Substitutions in a minibinder designed against CsgH

The target was CsgH from Agrobacterium, a chaperone of curli-like amyloid fiber formation, or possibly one domain of it. The binder had 90 residues.

Target sequence: MVPFFLNALFADGAIAQSSDIYLGTVTDERVTRCGILVNADDMIRIEPFLEGRKDLQGRVVLDLIKDSAAGKSQSRQASGFANGAAGKILASTGRPSDVTVVLTATDRSGKALCEMRRSMKFDAAPTKI

Starting binder: SEEELEKLEAAAKEAEEIAEKVAKENGLTPIFSLKVKLPEASDEDMKDFLELAMAAALPPDDPNVYLQITWHYKDGGKPYIVTVQLYAAQ

Computed backbone of the complex, before any changes:
């Protein structure tokens, strides 16, 4: 009798929210890697990340340039970071759209830490049945 | 035209609603929101506005403050509606 085994086999493996990782260019040795996490679900969510020394401080700026049937728009999201962890920046946009992401991270003196420019195309969200 | 302006205002409202929804989902508390129409702004005026807004609203090195600025363009590629939103992380 293996009731736990059967529960594990039928446990709801609800789709864990997954994100595609896009790496930026590291421009300082205090940073080990940086980039964006992109989750393309019913809408597009983009979150920057920066990993490196715990004493690193600075600012993260994420620019989002969007072209869609509804027109052109642009946004800038900005926050500080401390201890090698960015604040809660989360850019979002609808679909379908053509999106260009520009990521810039700098330390307190304005020295570049991370740079990224990436264009992406997102089709209409899949229809749920 | 009047129809184009209505579309731009609808797009700006939708973007604000999406941003607020995502902010709430991530535990961000709204501090401040401002919407401005800038029908005569140049690209340089927009760059100056963005730099001023960041300097005025975003403390350096503070991961607990999140600034979002969104602008929408009318026909001809000039900015028209700018929304500034400031949030606090928990």
């Amino acid at each position: 009798m293996v009731p736990f085994f059967l529960n594990a086999l039928f446990a709801d493996g609800a789709i864990a929210q997954s994100s595609d990782i896009y790496l930026g260019t590291v421009t300082d040795e205090r940073v080990t890697r940086c980039g964006i996490l992109v989750n393309a679900d019913d809408m597009i969510r983009i979150e920057p990340f920066l990993e490196g020394r715990k004493d690193l401080q600075g600012r993260v700026v994420l620019d989002l340039i969007k072209d869609s049937a509804a027109g052109k728009s642009q946004s800038r999201q900005a926050s500080g970071f401390a201890n090698g962890a960015a604040g809660k920046i989360l850019a979002s946009t609808g679909r379908p759209s053509d999106v260009t992401v520009v990521l810039t991270a700098t330390d307190r003196s304005g020295k570049a830490l991370c740079e990224m420019r990436r264009s992406m195309k997102f089709d209409a969200a899949p229809t749920k049945i | 035209s009047e129809e184009e302006l209505e579309k731009l205002e609808a797009a700006a409202k939708e973007a604000e609603e999406i941003a607020e929804k995502v902010a709430k989902e991530n535990g961000l508390t709204p501090i401040f929101s401002l919407k401005v129409k800038l029908p005569e702004a140049s690209d340089e005026d927009m760059k100056d506005f963005l730099e001023l807004a960041m300097a005025a609203a975003l403390p350096p090195d503070d991961p607990n403050v999140y600034l979002q600025i969104t602008w929408h363009y009318k026909d001809g590629g000039k900015p028209y509606i700018v929304t500034v939103q400031l949030y606090a992380a928990q």

The site centered on the target strand from Lys72 to Gly80. The binder's second strand ran antiparallel to it, joined by backbone hydrogen bonds, while two helices and a loop met neighboring target residues, including Arg59, Leu90 and Arg108. Every structure and binding effect described here was predicted by computation, not measured. Each round made substitutions in the binder and was compared with the baseline, the best design up to that point.

Round 1. The pair p.Asn26Leu+p.Leu50Met was predicted to be harmless, with no clear gain. In the binder's first helix, Leu26 rested against target Leu90, which asparagine had only grazed. In the second, Met50 reached target Arg76 as binder Trp71 lost its contacts with target Ser75 and Arg76, so one contact may simply have replaced another. The baseline was unchanged.

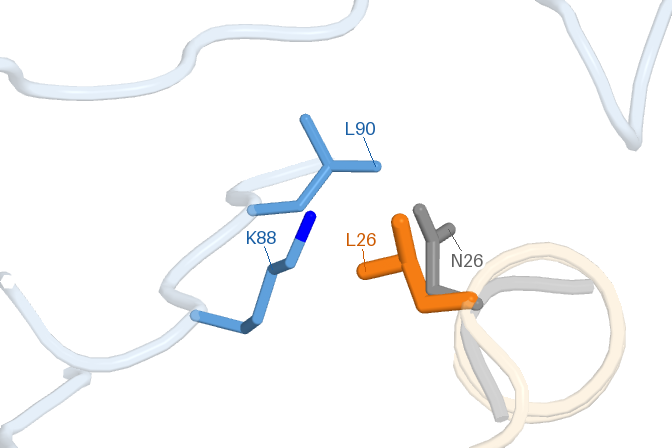
The site of p.Asn26Leu, with the old side chain gray, the new one orange, and target Lys88 and Leu90 blue. Each close-up shows one of several predicted models, with close polar atoms joined by dashes; the text counts only contacts that most of the models share.

Round 2. Together, p.Leu28Glu+p.Met54Arg were expected to hurt and were dropped. Leu28, in the binder's first strand, had lain against target Lys88, and Met54 against target Arg59 and Arg76. The variant could not be placed reliably. Repulsion between the new arginine and the target's two was plausible, but neither substitution was tested alone.

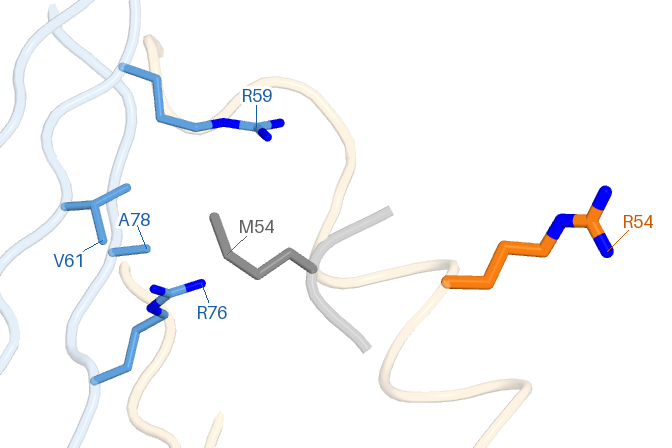
The p.Met54Arg variant laid onto the earlier design's pose, with target Arg59, Val61, Arg76 and Ala78.

Round 3. On its own, p.Trp71Asp was predicted to be harmful and was discarded. In the binder's pairing strand, Trp71 had bonded backbone to backbone with target Gln74 and covered Gln74 through Arg76. With aspartate the binding geometry was uncertain. Aspartate is poorly suited to strands, which may have weakened the pairing.

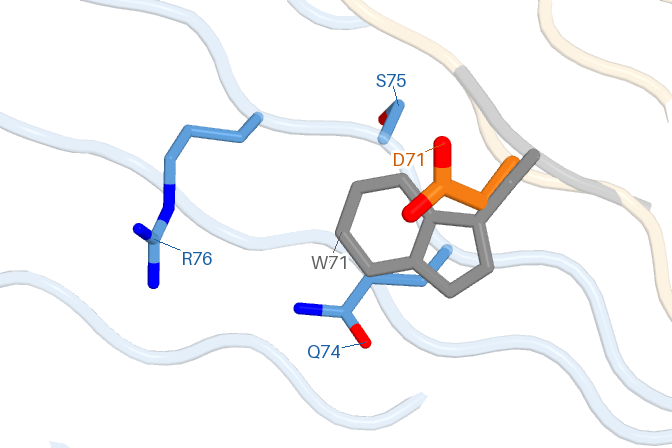
Close-up of p.Trp71Asp with target Gln74, Ser75 and Arg76.

Round 4. The substitution p.Val65Tyr was expected to help, and it entered the baseline. At the start of the pairing strand, valine and tyrosine made the same backbone hydrogen bond to target Ser79, so the contacts did not explain the gain.

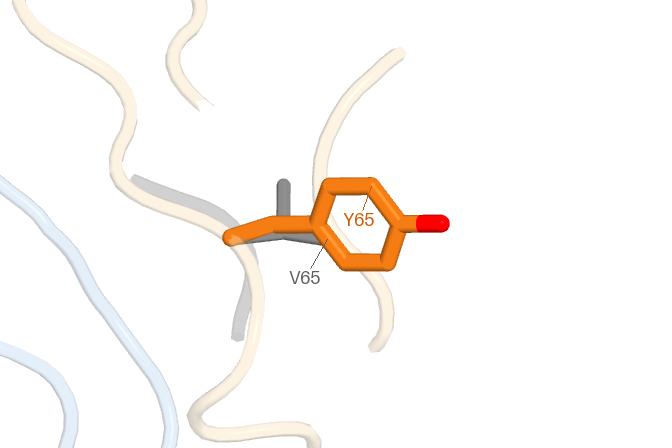
Close-up of p.Val65Tyr, with no target residue near enough to be drawn.

Round 5. Combining p.Asp61Ala+p.Leu67Lys was predicted to be very harmful, and neither was kept. Alanine in the binder's loop gave up the salt bridge to target Arg108 and only brushed target Gly80. Lys67 retained the backbone bond to target Ala78, but binder Tyr65 lost its bond to target Ser79. Either the loss of a polar anchor or a new charge in the strand could have been responsible.

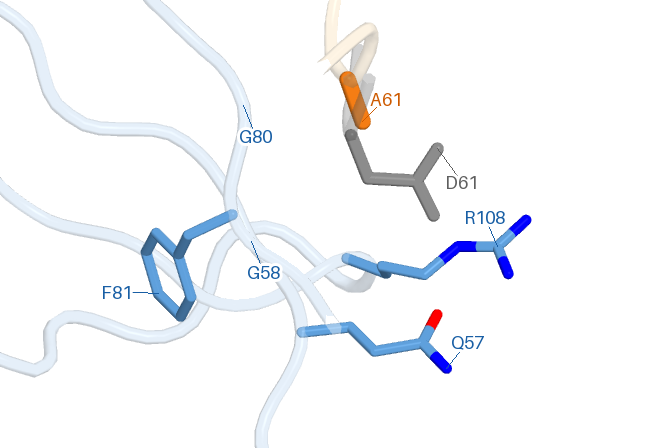
Position 61 in p.Asp61Ala, with target Gln57, Gly58, Gly80, Phe81 and Arg108.

Round 6. With p.Tyr66Leu+p.Tyr73Trp, the changes were expected to help, and both were carried forward. Leu66 stayed against target Gln77 but lacked tyrosine's contact with target Ile89 and hydrogen bond to the Leu90 backbone. At the strand's far end, Trp73 kept the same contacts with target Lys72 through Gln74, perhaps covering them better with its larger ring. New polar links joined binder Asn26, Gln68 and Asp75 to target Lys88, Gln77 and Lys72, respectively. The credit could not be divided.

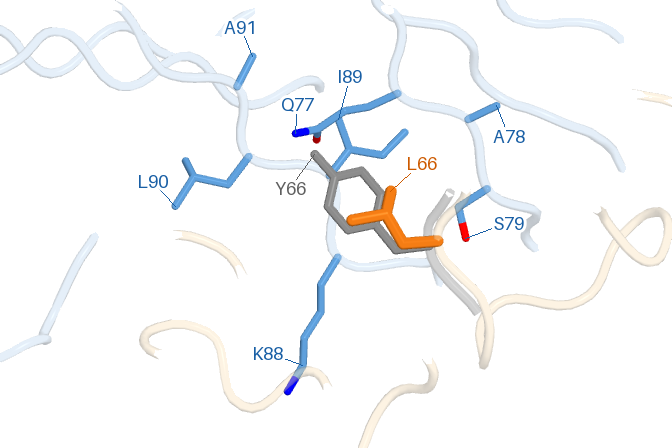
Close-up of p.Tyr66Leu among target residues including Gln77, Ile89 and Leu90.

Round 7. The pair p.Asn26Asp+p.Asp61Ser was predicted to be harmless but no better, leaving the baseline in place. Asp26 kept a backbone hydrogen bond to target Lys88 without touching target Leu90. Ser61 lost the salt bridge to target Arg108 but hydrogen-bonded to the target's Gly58 backbone, suggesting that a small polar group could stand in for the charge.

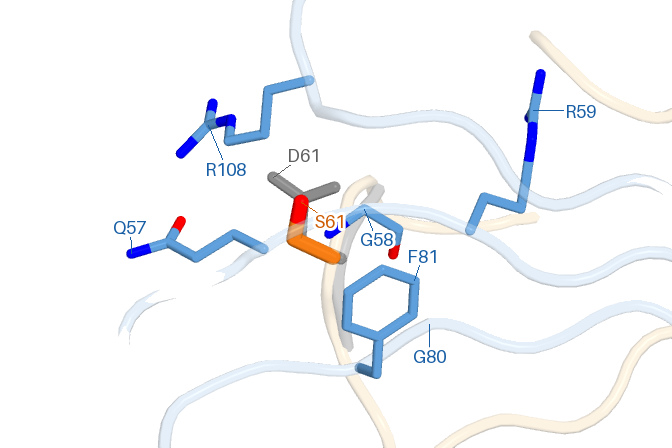
The p.Asp61Ser site with target residues including Gln57, Gly58 and Arg108.

Round 8. Next, p.Trp71Ser+p.Lys74Pro was predicted to be helpful and became the baseline. Ser71 preserved the backbone bond to target Gln74 without tryptophan's bulk. Binder Met54 now lay against target Arg76, and binder Gln68 hydrogen-bonded to target Ser75, although the binder's Asp75 salt bridge disappeared. Pro74, like the lysine, scarcely met target Ala70 and Gly71. Extra room or a stiffer loop might have accounted for the gain.

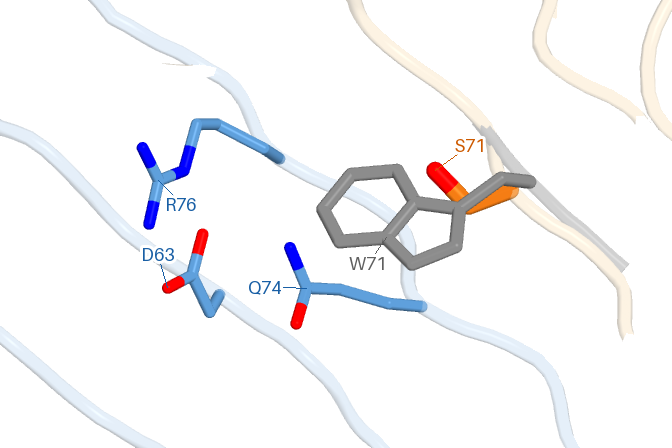
Close-up of p.Trp71Ser with target Asp63, Gln74 and Arg76.

Round 9. Alone, p.Lys47Glu was expected neither to help nor to hurt, and it was not adopted. Lysine in the second helix had no lasting target contact, and glutamate only skimmed target Arg76, probably too loosely for their opposite charges to matter. Binder Leu50 also came to touch that arginine.

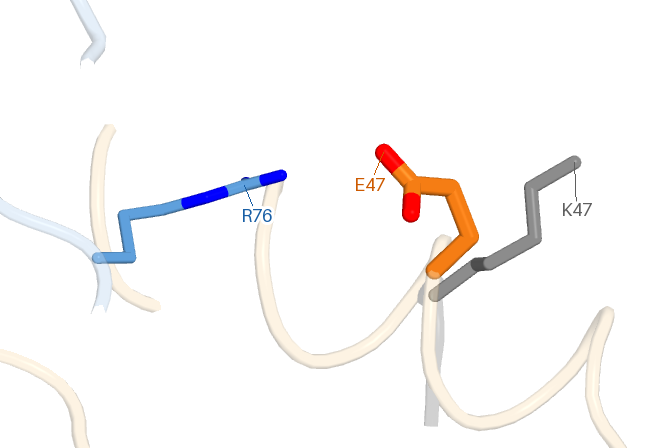
Position 47 in p.Lys47Glu, with target Arg76.

Round 10. The combination p.Lys7Trp+p.Pro63Ile was expected to hurt badly and was set aside. Lys7, in the first helix, had rested on target Ala70, and the loop residue Pro63 on target Ala85 and Ala86. No dependable binding arrangement emerged. Tryptophan may have crowded its site, or the loop may have needed proline's rigidity.

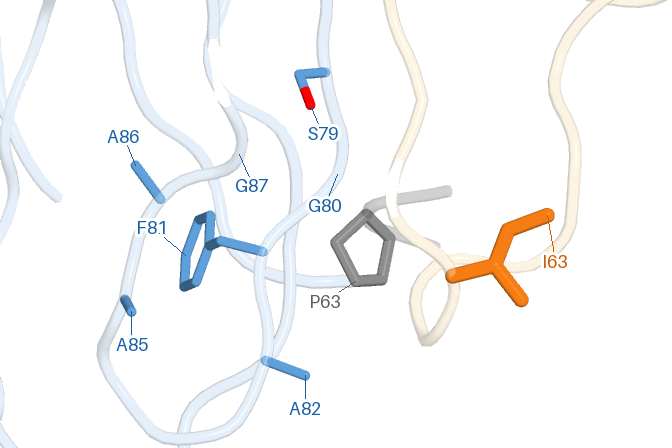
Close-up of p.Pro63Ile with target residues including Phe81, Ala85 and Ala86.

Round 11. Introducing p.Ala19Arg was predicted to be harmful, so alanine stayed. It had made no consistent target contact, and arginine barely reached target Ser92. Binder Leu8 lost its contact with target Ala70, hinting that the long side chain had shifted the first helix.

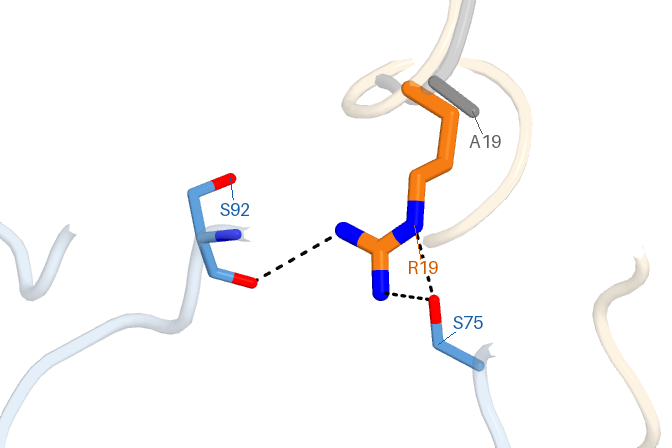
The p.Ala19Arg site with target Ser75 and Ser92.

Round 12. The pair p.Lys47Glu+p.Ser71Val was expected to hurt and was not retained. Glu47 stayed clear of the target, and Val71 kept the backbone bond to target Gln74. The first helix gained contacts with target Arg45, Leu90 and Ser92 but left Ala70, while the loop lost target Gln57 and Ala85. Since Glu47 alone had seemed neutral, valine was the likelier cause.

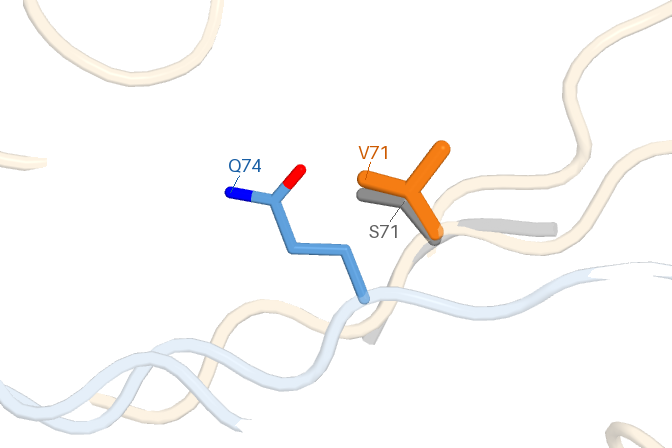
Close-up of p.Ser71Val, from the paired variant, with target Gln74.

Round 13. By itself, p.Ser71Val was also predicted to be harmful, and serine remained. The backbone bond to target Gln74 survived, but the first helix again exchanged target Ala70 for Arg45 and Leu90. Valine usually suits strands, so its branched shape may have fitted this particular spot poorly.

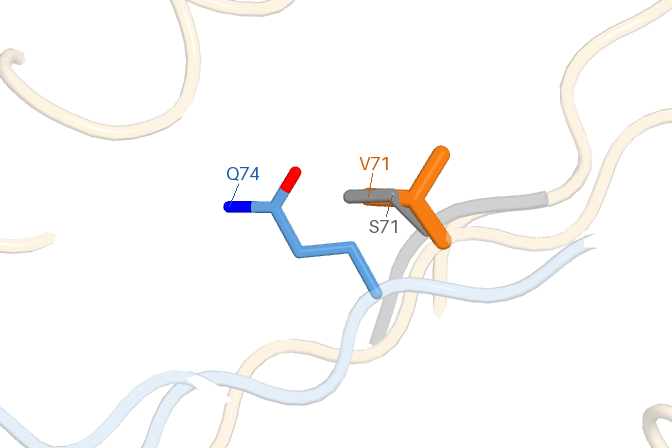
The lone p.Ser71Val substitution with target Gln74.

Round 14. Together, p.Leu58Phe+p.Asp75Met were predicted to be strongly harmful and were rejected. Loop residue Leu58 had nestled against target Ala78 and Ser79, whereas phenylalanine found no stable contact. Met75, in the loop beyond the pairing strand, settled on target Gly71 and Lys72, but the binder lost contacts with target Gln57, Ala70 and Ala85. A poor fit for the aromatic ring was one possible cause.

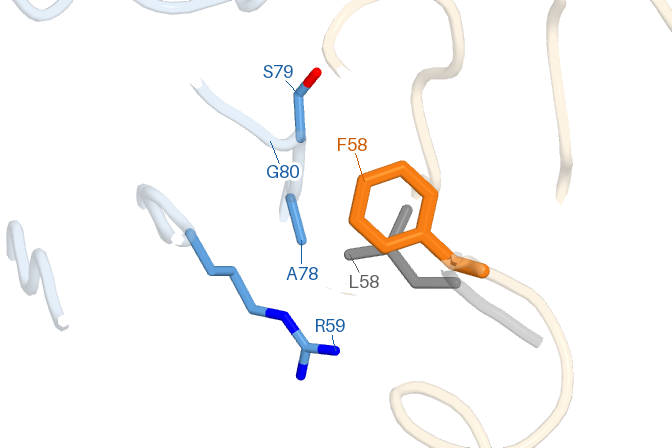
Close-up of p.Leu58Phe with target Arg59, Ala78, Ser79 and Gly80.

Round 15. A large loss was expected from p.Leu58Val+p.Pro63Ile, which left the baseline unchanged. Val58 still touched target Ala78 and Ser79 and added a backbone hydrogen bond to target Arg59. Ile63 met target Phe81, Ala86 and Gly87 but not Ala85, and binder Asp61 lost contacts with target Gly58 and Arg108. The loop seemed to have rearranged unfavorably despite its new contacts.

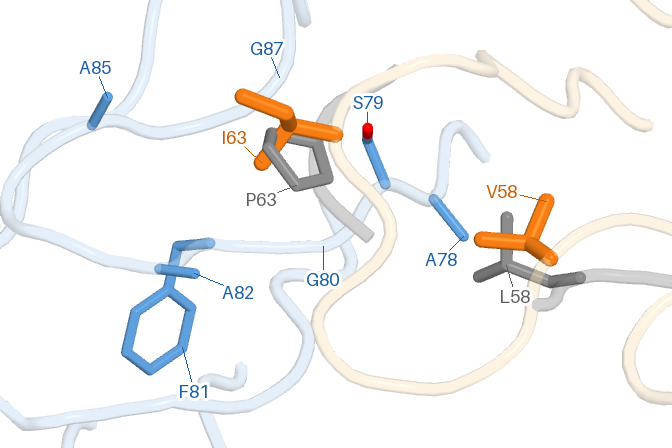
The p.Leu58Val+p.Pro63Ile loop with target residues including Ala78, Ser79, Phe81 and Gly87.

Round 16. The pair p.Glu17Ala+p.Thr70Ser was predicted to be harmless, though not an improvement, and was not kept. Neither residue at helix position 17 held a target contact. In the pairing strand, threonine had grazed target Gln74 and Ser75, and serine only Gln74, so there was apparently little to lose.

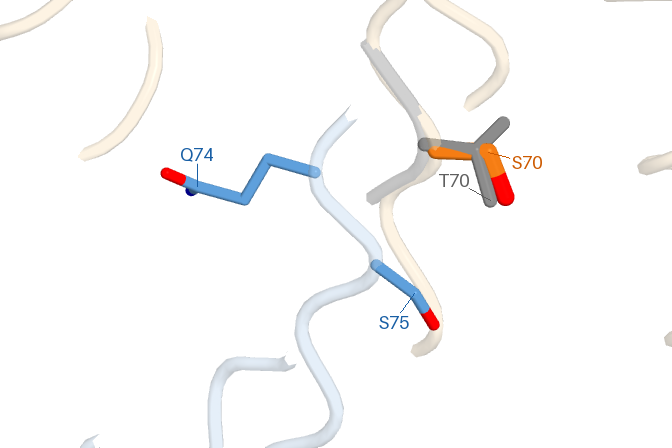
Close-up of p.Thr70Ser with target Gln74 and Ser75.

Round 17. Combining p.Pro63Thr+p.Ser71Gln was expected to hurt severely, and both were dropped. Proline had sat on target Ala85 and Ala86, and serine had paired with target Gln74, but the variant's position on the target was unresolved. Every replacement of Pro63 had now accompanied a large predicted loss, though always alongside another substitution.

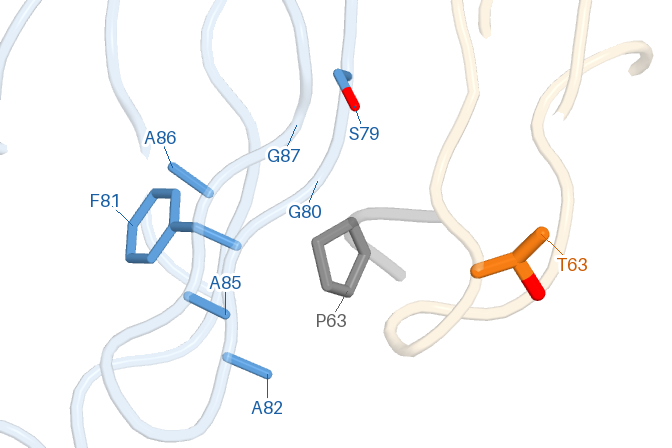
The p.Pro63Thr variant laid onto the earlier design's pose, with target residues including Ala85 and Ala86.

Round 18. For p.Glu4Met+p.Asp61Asn the predicted effect was neutral, and the baseline stood. Both residues at helix position 4 hardly touched target Ala70. Asn61 gave up target Arg108 but hydrogen-bonded to the target's Gly58 backbone, as serine had, again suggesting that the salt bridge was replaceable.

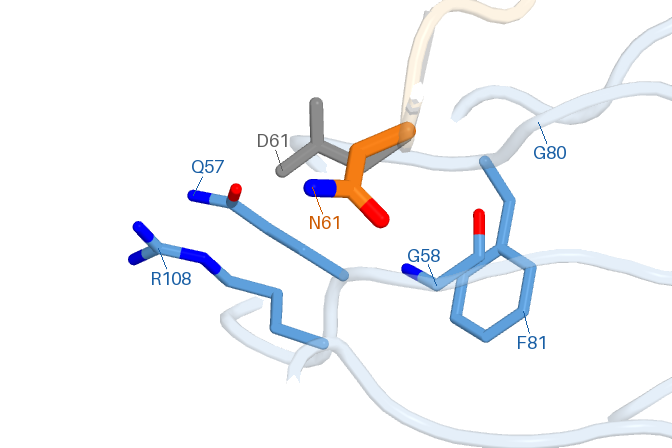
Close-up of p.Asp61Asn with target residues including Gln57, Gly58 and Arg108.

The best design came from round 8 and carried p.Val65Tyr+p.Tyr66Leu+p.Trp71Ser+p.Tyr73Trp+p.Lys74Pro. It was predicted to be far better than the starting binder, with a confidently modelled interface.

Final binder: SEEELEKLEAAAKEAEEIAEKVAKENGLTPIFSLKVKLPEASDEDMKDFLELAMAAALPPDDPNYLLQITSHWPDGGKPYIVTVQLYAAQ

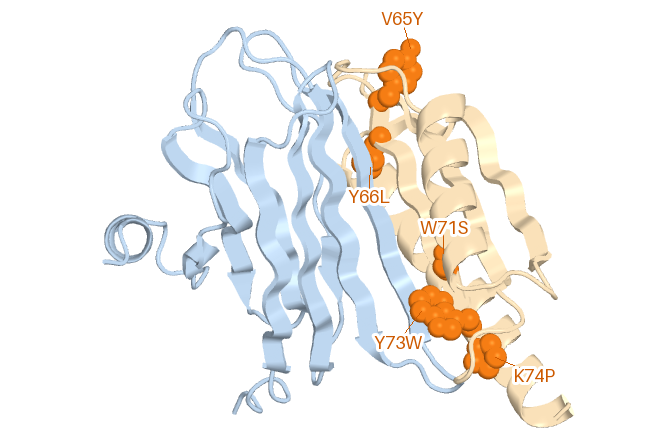
The whole final complex, with the target pale blue, the binder pale orange, and side chains that differ from the start as orange spheres.

The predictions favored a binder built around strand pairing, with binder Asp62, Leu67, Ile69, Ser71 and Trp73 bonded backbone to backbone with target Gly80, Ala78, Arg76, Gln74 and Lys72. Along that strand they favored tyrosine at 65, polar Gln68 facing target Ser75 and Gln77, and small serine at 71. Leucine at 66, tryptophan at 73 and the following Pro74 also featured, though these and Ser71 arrived in pairs.

Beside the strand, they favored Met54 against target Arg59 and Arg76, Leu58 against target Ala78 and Ser79, Pro63 against target Ala85 and Ala86, and a hydrogen-bonding side chain at 61, whether aspartate, serine or asparagine. They argued against aspartate or valine at 71 and arginine at 19. On paired evidence only, they also discouraged replacing Leu58 or Pro63 and putting positive charge at 54 or 67.